Designing a minibinder for a DUF3168 protein

The target is the DUF3168 domain-containing protein from Kordiimonas sediminis.

Target sequence: MTRFAAGPLQAGVRDVLQASLPVMESIASLYDTVPETAVSPYLYFGASEEVAEDTKTLTGRSITFDLGIVAGSGGQCTVKSLFSLIDTALKDGGLAVSGWSLVSLSLVSARVDANQKTLQGTIAQRTTEGVLRYKALLFQQQS

Starting binder sequence: MTEEEKVLKRIKDNHIVNITALKKLLKALAEEGDGEDDEIIQHFMREFEIDEKDLKRLVRLLAKQ

The predicted pose of the binder on its target:
């Protein structure tokens, strides 16, 4: 039994989002580590932070984590549409975190950037990227 | 819609919520005593953007379920 929820949470989120990729028309892949061969559009796991929120009797955790979206030349409309599809999947997809009770998942922020990106040391293409930030409140299941 | 149901709706409008897990958490908080839980209760209330009156309403509603 581990005292950290971050791994189980990421696994649960991955399972829900993987199952939902077919309805996310443009997205073929969800990455933990984005390979150099990745082709947009794709999703990835970004930054995360786990904070202890114990009670007297419960091991509790608050986790803030990012889901990244790279839409390539697809524009901001595509990223904003994906925010809604991701949120719906997390709400309706039966998100389960092994060994933990997930109390709530709260939207912290949704950010869209339309940037030029350097690829292999040169300016290669313009991309639209999004970052969707959530906060999860969990407590460890007791056996 | 009762006042208690309005509180739950407000929380569910802004958060994805597991009701069974929330019940367990609120029960544990209620059973742990008063003074040592004030910071945790304030954190919970801040996270869900509710006051003490609304927290009591939520506890009452979920006790019926």
């Amino acid at each position: 039994m581990t005292r950290f929820a971050a791994g189980p949470l990421q696994a649960g989120v991955r399972d829900v989002l993987q199952a939902s990729l077919p309805v996310m028309e443009s997205i073929a892949s969800l990455y933990d580590t984005v390979p150099e061969t990745a082709v947009s559009p794709y999703l990835y796991f970004g930054a995360s932070e786990e904070v202890a929120e114990d009670t007297k009797t419960l091991t509790g955790r608050s986790i803030t984590f990012d889901l990244g979206i790279v839409a390539g030349s697809g524009g901001q409309c595509t990223v904003k549409s994906l925010f809604s599809l991701i949120d719906t999947a997390l709400k309706d997809g039966g998100l389960a975190v092994s060994g933990w009770s997930l109390v709530s998942l709260s939207l912290v922020s949704a950010r869209v950037d339309a940037n030029q990106k350097t690829l292999q040391g040169t300016i290669a293409q313009r991309t639209t990227e999004g970052v969707l930030r959530y906060k999860a409140l969990l407590f460890q299941q007791q056996s | 819609m009762t006042e208690e149901e309005k509180v739950l709706k407000r929380i569910k409008d802004n958060h994805i919520v597991n009701i069974t897990a929330l019940k367990k958490l609120l029960k544990a908080l209620a059973e742990e005593g008063d003074g040592e839980d004030d910071e945790i209760i304030q954190h919970f209330m801040r996270e869900f953007e509710i006051d003490e009156k609304d927290l009591k309403r939520l506890v009452r509603l979920l006790a019926k379920q």

Nothing here was measured: all structures and binding outcomes are computational predictions.

1. Does a binder with leucine in place of both Asn18 and Ala21 bind less well than the starting design? Result: Yes, it is predicted to bind far less well. Asn18 originally pairs backbones with target Val103, while Ala21 rests against target Ser101 and Val103. The variant cannot be placed reliably, so crowding by leucine is only a possible explanation.

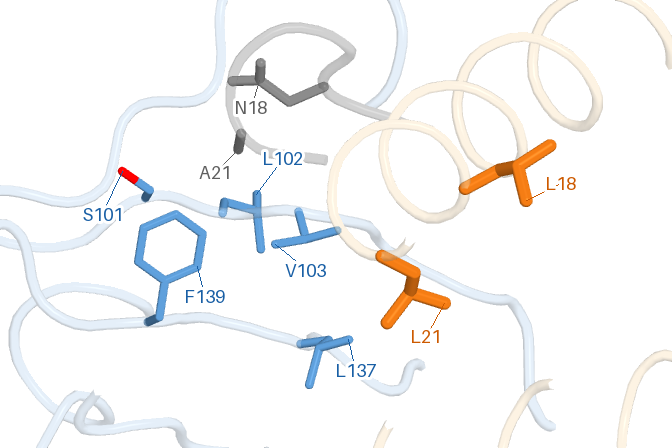
Leucine in place of binder Asn18 and Ala21, overlaid on the earlier pose, with old side chains gray, new ones orange and target residues, including Ser101 and Val103, blue. Throughout, dashed lines are the polar contacts of just the one model drawn; the text counts only contacts that most of the models share.

2. Could you tell me whether valine in place of Ile16 and arginine in place of Leu29 improve the binder's affinity? Result: No, predicted affinity drops sharply. Ile16 nestles against target Leu90, Lys91 and Leu105, whereas Leu29 only grazes target Thr55. No dependable complex emerges, and either the shorter side chain or the added charge could be responsible.

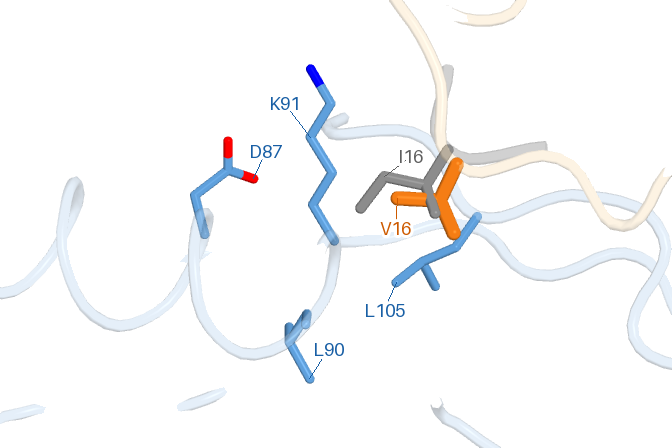
Valine in place of binder Ile16, near target Leu90, Lys91 and Leu105.

3. May I ask whether glutamine in place of Lys24 and aspartate in place of Glu47 reduce the binder's hold? Result: No, the modelled hold becomes firmer, and this variant becomes the running best. Gln24 still lies against target Phe139. Asp47 keeps the salt bridge to target Lys135 and adds packing there, while binder His43 gains a hydrogen bond to target Glu53. The shorter acid may fit better, though neither replacement is tested alone.

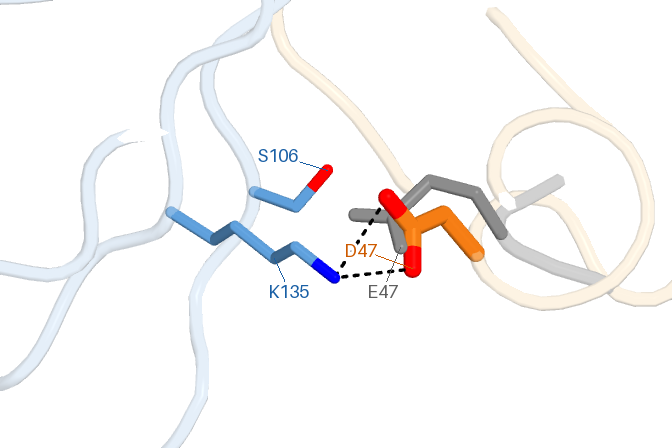
Aspartate in place of binder Glu47, near target Ser106 and Lys135.

4. Does the variant with arginine in place of Asn18 and aspartate in place of both Glu32 and Phe48 bind less well than the running best? Result: Yes, predicted binding is much weaker. The original residues meet target Val103, the Thr55 to Thr57 loop and Ser104, respectively. With three contact sites altered and no trustworthy bound structure, the cause stays open.

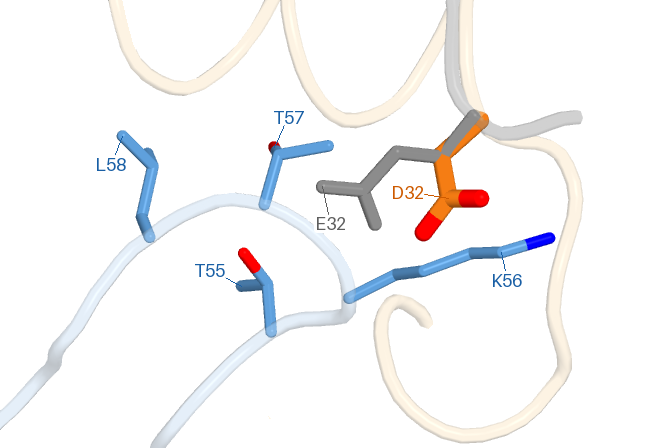
Aspartate in place of binder Glu32, near target Thr55, Lys56 and Thr57.

5. Would you tell me whether leucine in place of Ile16 and valine in place of Leu29 improve the binder's affinity? Result: No, computed affinity falls steeply. Leu16 preserves the backbone hydrogen bond to target Leu105 but loses contact with target Leu90, and Val29 scarcely reaches target Thr55, which Leu29 leans on in the running best. Side-chain shape and reach seem to matter beyond simple hydrophobicity.

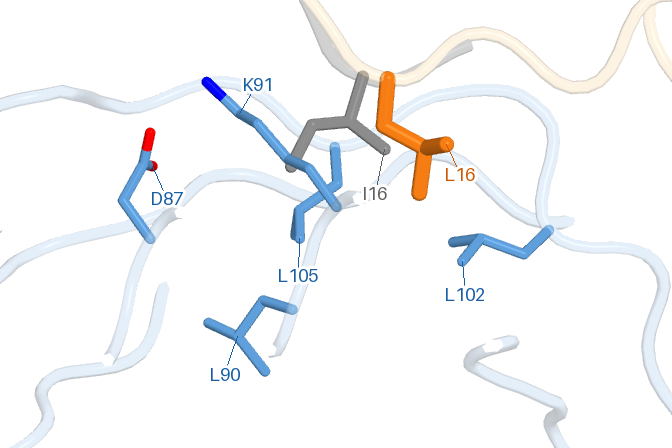
Leucine in place of binder Ile16, near target Leu90, Lys91 and Leu105.

6. Do isoleucine in place of Leu29, aspartate in place of Glu32 and arginine in place of His43 loosen the binder's hold? Result: No, the predicted hold is about the same, and the running best stays. Arg43 turns a hydrogen bond with target Glu53 into a salt bridge. However, Asp32 loses the hydrogen bonds to target Thr55 and Thr57, and Ile29 only brushes that Thr55, so gains and losses may cancel.

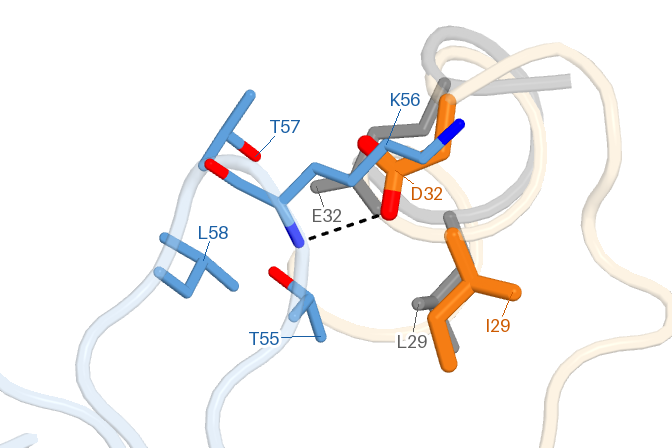
Aspartate in place of binder Glu32 and isoleucine in place of Leu29, near target Thr55 to Leu58.

7. Does the variant with asparagine in place of both Glu39 and Ile40 bind less well? Result: Yes, it is expected to bind far less well. Glu39 sits near the like-charged target Glu53, and Ile40 contacts target Glu53, Thr55 and Leu137. Losing that packing may outweigh any relief from repulsion, but the variant's position is too uncertain to tell.

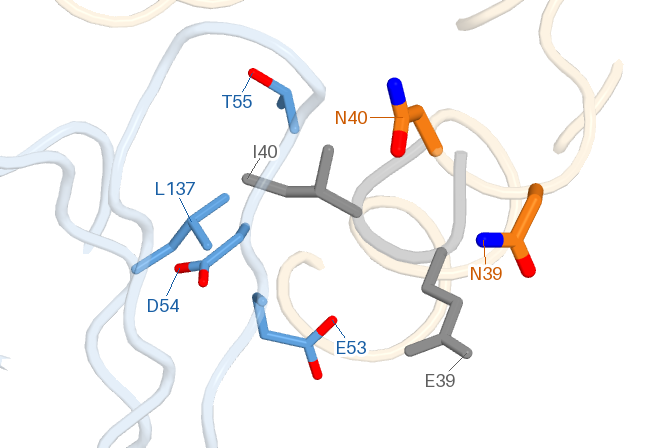
Asparagine in place of binder Glu39 and Ile40, overlaid on the earlier pose near target Glu53, Thr55 and Leu137.

8. Could you say whether valine in place of both Ile16 and Ala21 improves the binder's affinity? Result: No, predicted affinity drops heavily. Valine shortens the side chain facing target Leu90 and enlarges the one facing target Ser101 and Val103. Either could spoil the fit, though no reliable complex is available to show how.

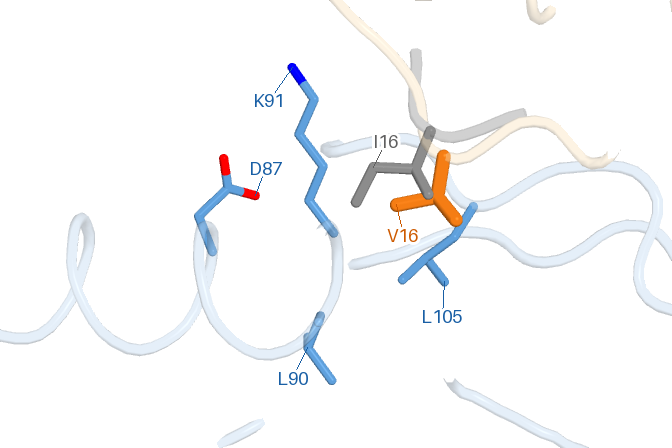
Valine in place of binder Ile16, beside target Asp87, Leu90, Lys91 and Leu105.

9. May I ask whether glutamate in place of Ala28, methionine in place of Glu32 and serine in place of Glu39 reduce the binder's hold? Result: Yes, the modelled hold is reduced. Glu28 retains contact with target Leu58, and Ser39 exchanges repulsion from target Glu53 for a hydrogen bond. Met32 touches target Thr57 but makes none of glutamate's hydrogen bonds to that loop, a plausible source of the loss.

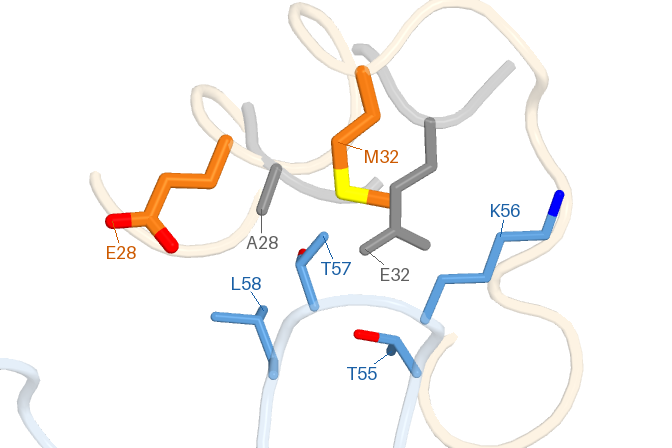
Methionine in place of binder Glu32 and glutamate in place of Ala28, near target Thr55 to Leu58.

10. Does the variant with tyrosine in place of Asn18 and isoleucine in place of Leu22 bind less well? Result: Yes, computed binding is far weaker. Both original residues lie against target Val103. A bulky ring or different branching might disturb this patch, but the variant has no convincing placement from which to judge.

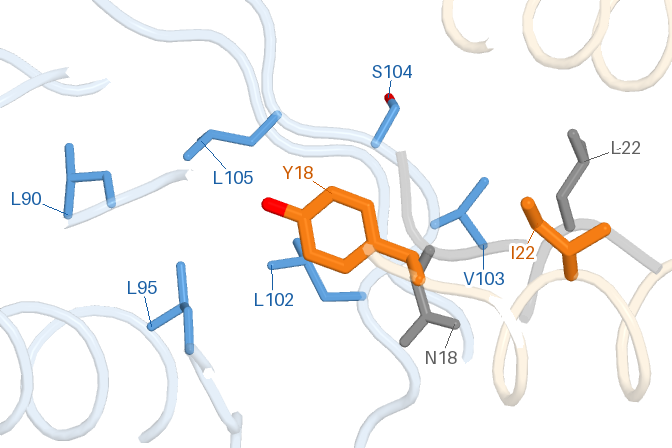
Tyrosine in place of binder Asn18 and isoleucine in place of Leu22, near target Leu102 to Leu105.

11. Could you tell me whether tyrosine in place of Leu25 and arginine in place of His43 improve the binder's affinity? Result: Yes, predicted affinity improves greatly, giving a new running best. Tyr25 keeps leucine's contacts with target Val103 and Phe139 and also reaches Leu137, while Arg43 forms a salt bridge with target Glu53. Arg43 also appears in variant 6 without a net gain, so the ring's broader coverage of this hydrophobic surface may matter more, although it is not tested alone.

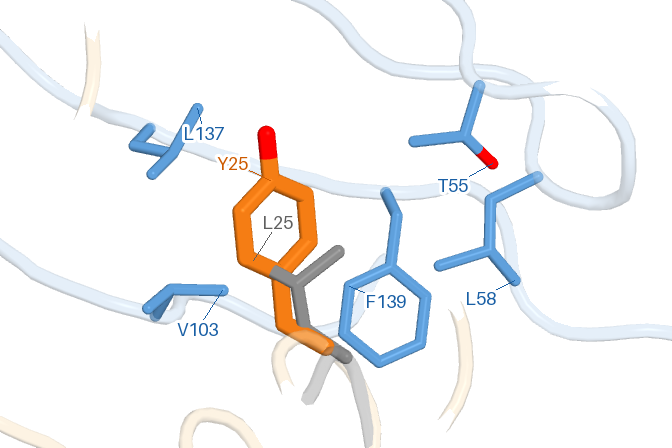
Tyrosine in place of binder Leu25, near target Val103, Leu137 and Phe139.

12. Do glutamine in place of His15, tryptophan in place of Leu22 and histidine in place of Phe48 weaken the binder's hold? Result: Yes, the expected hold is greatly reduced. His15 hydrogen-bonds to target Ser106, while Leu22 and Phe48 cover target Val103 and Ser104. All three replacements face one strand, and without a credible bound model their effects cannot be traced.

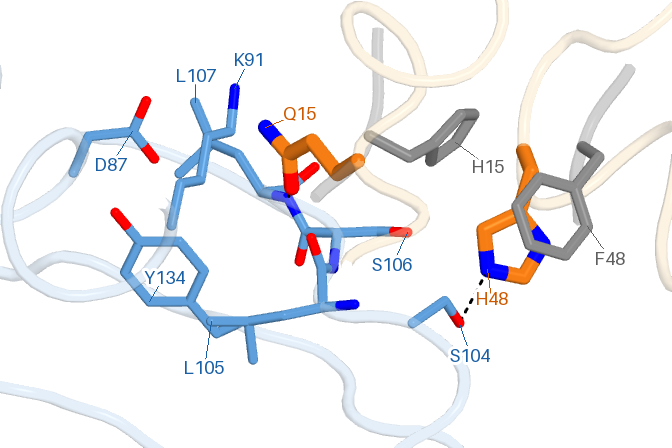
Glutamine in place of binder His15 and histidine in place of Phe48, near target Ser104 to Leu107.

13. Does the variant with valine in place of Asn14 and isoleucine in place of Leu29 bind less well? Result: No, it is predicted to bind about as well, and neither replacement is kept. Position 14 has no lasting target contact before or after. Ile29 sits more snugly against target Thr55 than leucine does here, with no evident benefit.

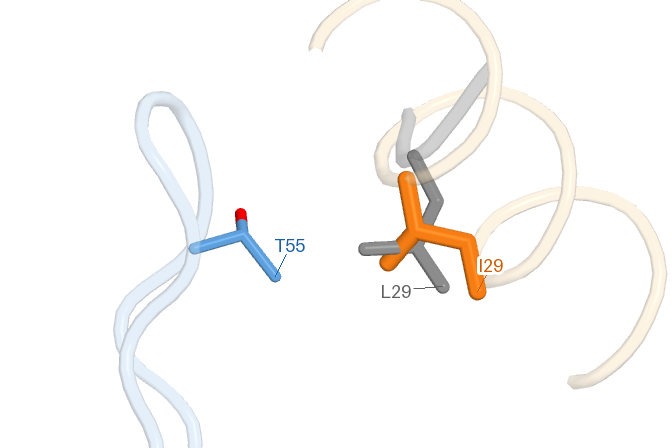
Isoleucine in place of binder Leu29, near target Thr55.

14. Would you say whether lysine in place of Thr20, aspartate in place of Ile40 and phenylalanine in place of Leu62 improve the binder's affinity? Result: Yes, computed affinity improves, and all three enter the running best. Position 40 trades packing against target Glu53 for a salt bridge to target Lys56, which binder Asp38 now also engages. Positions 20 and 62 make no consistent target contact, so charge pairing is the likeliest explanation, though indirect effects remain possible.

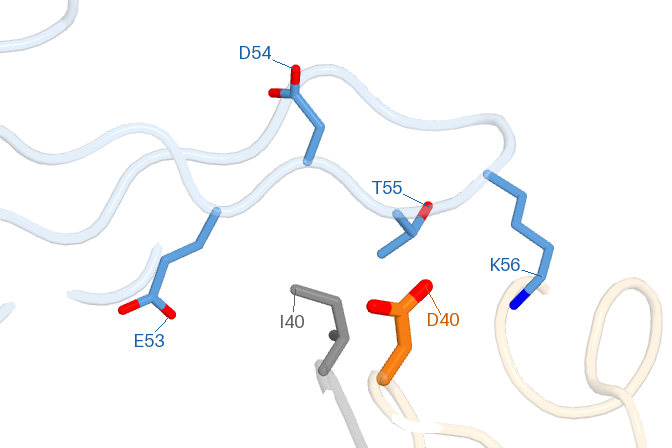
Aspartate in place of binder Ile40, near target Glu53 and Lys56.

15. Might I ask whether phenylalanine in place of Leu22 and aspartate in place of Phe48 reduce the binder's hold? Result: Yes, the predicted hold is far weaker. Phe22 still meets target Val103, while Asp48 swaps packing against target Ser104 and Leu137 for hydrogen bonds to Ser104 and Ser106. Binder Ile16 loses target Leu90 and Lys91, and its backbone bond to target Leu105 passes to binder His15, suggesting that the binder's strand slips out of register.

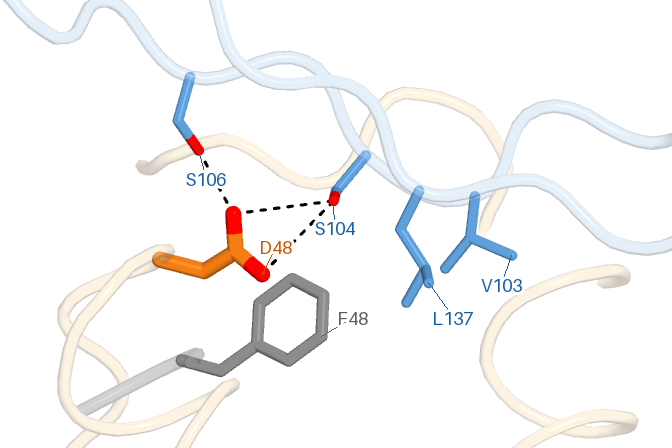
Aspartate in place of binder Phe48, near target Ser104, Ser106 and Leu137.

16. Does the variant with isoleucine in place of Leu29 and aspartate in place of Glu32 bind less well? Result: No, modelled binding is about level, and the running best stays. Ile29 maintains contact with target Thr55. Asp32 gives up hydrogen bonds to target Thr55 and Lys56 but keeps its packing and the bond to Thr57, which may suffice.

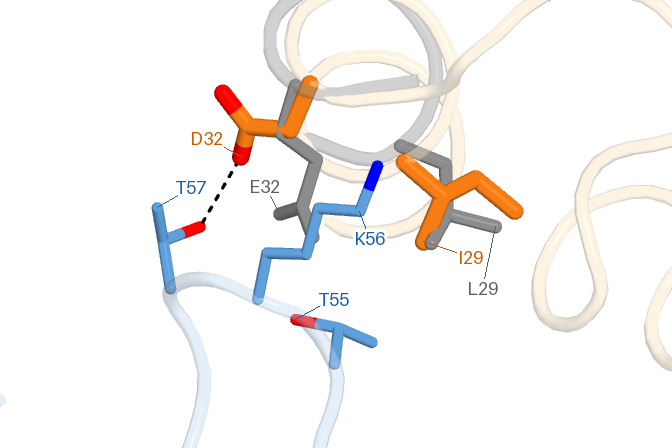
Aspartate in place of binder Glu32 and isoleucine in place of Leu29, near target Thr55 to Thr57.

17. Could you tell me whether phenylalanine in place of Tyr25, aspartate in place of Glu32 and glutamate in place of Arg43 improve the binder's affinity? Result: No, predicted affinity falls sharply. Lacking the hydroxyl, Phe25 loses the contacts Tyr25 now makes with target Thr55 and Leu58. Glu43 puts a like charge beside target Glu53 instead of a salt bridge. Asp32 loses target Thr57 but is tolerated in variants 6 and 16, so suspicion falls on the other two.

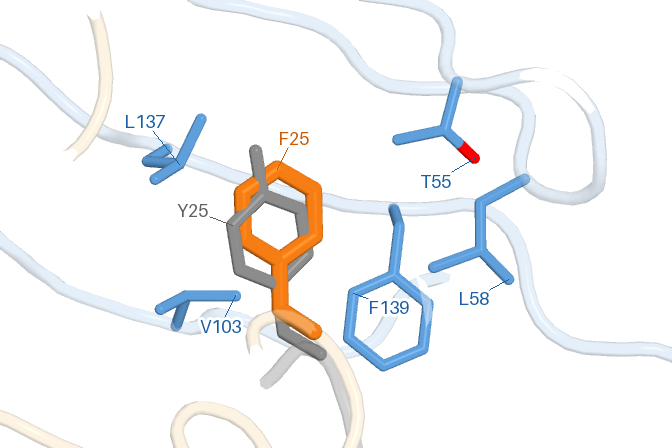
Phenylalanine in place of binder Tyr25, near target Thr55, Leu58, Val103, Leu137 and Phe139.

18. Do alanine in place of Leu22 and tryptophan in place of Tyr25 loosen the binder's hold? Result: Yes, the computed hold is much reduced. Ala22 hardly reaches target Val103, where leucine packs. Trp25 keeps tyrosine's partners and adds target Gly60, but binder Asp38 loses its bridge to target Lys56 and binder Phe48 leaves target Leu137. A gap at 22 or excess bulk at 25 could explain this.

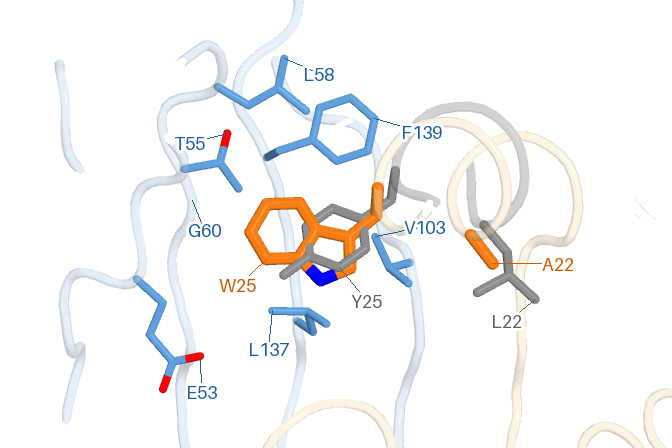
Tryptophan in place of binder Tyr25 and alanine in place of Leu22, near target Gly60, Val103 and Leu137.

19. Does the variant with phenylalanine in place of Val17 and glutamate in place of Gln24 bind less well? Result: Yes, predicted binding is far poorer. Phe17 presses on target Ser104, which valine only skims, and Glu24 stays against target Phe139. Binder Leu22 and Phe48 lose target Val103 and Leu137, respectively, perhaps displaced by the ring, though the new charge could also contribute.

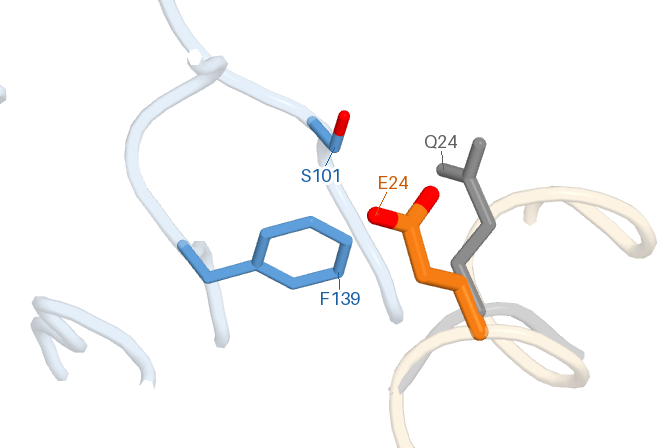
Glutamate in place of binder Gln24, near target Ser101 and Phe139.

The overall best is variant 14, predicted to bind far better than the starting design through a confidently modelled interface. It carries Gln24 and Asp47 from variant 3, Tyr25 and Arg43 from variant 11, and its own Lys20, Asp40 and Phe62.

Final binder sequence: MTEEEKVLKRIKDNHIVNIKALKQYLKALAEEGDGEDDEDIQRFMRDFEIDEKDLKRLVRLFAKQ

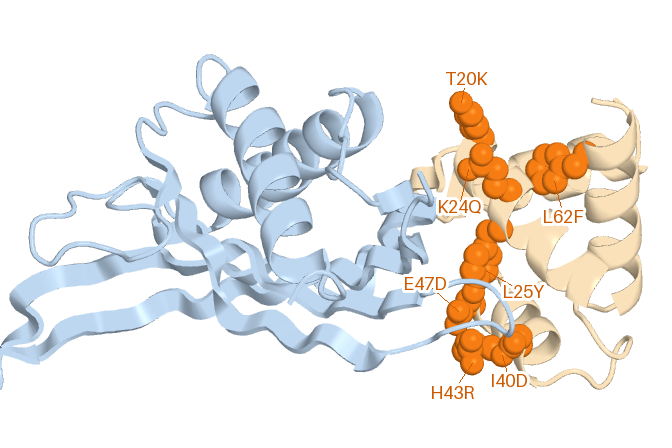
The final complex, with the target pale blue, the binder pale orange and side chains that differ from the start as orange spheres.

What does this target want from a binder? The predictions favor a short strand whose positions 16 and 18 pair backbones with target Leu105 and Val103, with isoleucine at 16 reaching target Leu90. Beside it, they favor small Ala21, aliphatic Leu22 and aromatic Tyr25 and Phe48 covering the target's hydrophobic Val103, Leu137 and Phe139. Around this patch they favor complementary polar groups: an acid at 32 for the target's Thr55 to Thr57 loop, aspartates at 38 and 40 for target Lys56, arginine at 43 for target Glu53 and aspartate at 47 for target Lys135. Binder position 29 accepts leucine or isoleucine.

The predictions disfavor variants that reshape binder Ile16 or Leu22, enlarge positions 17, 18 or 21, make 48 polar, remove hydrogen bonding at 32 or put an acid at 43. Because replacements always come in groups here, each single-position preference remains an inference.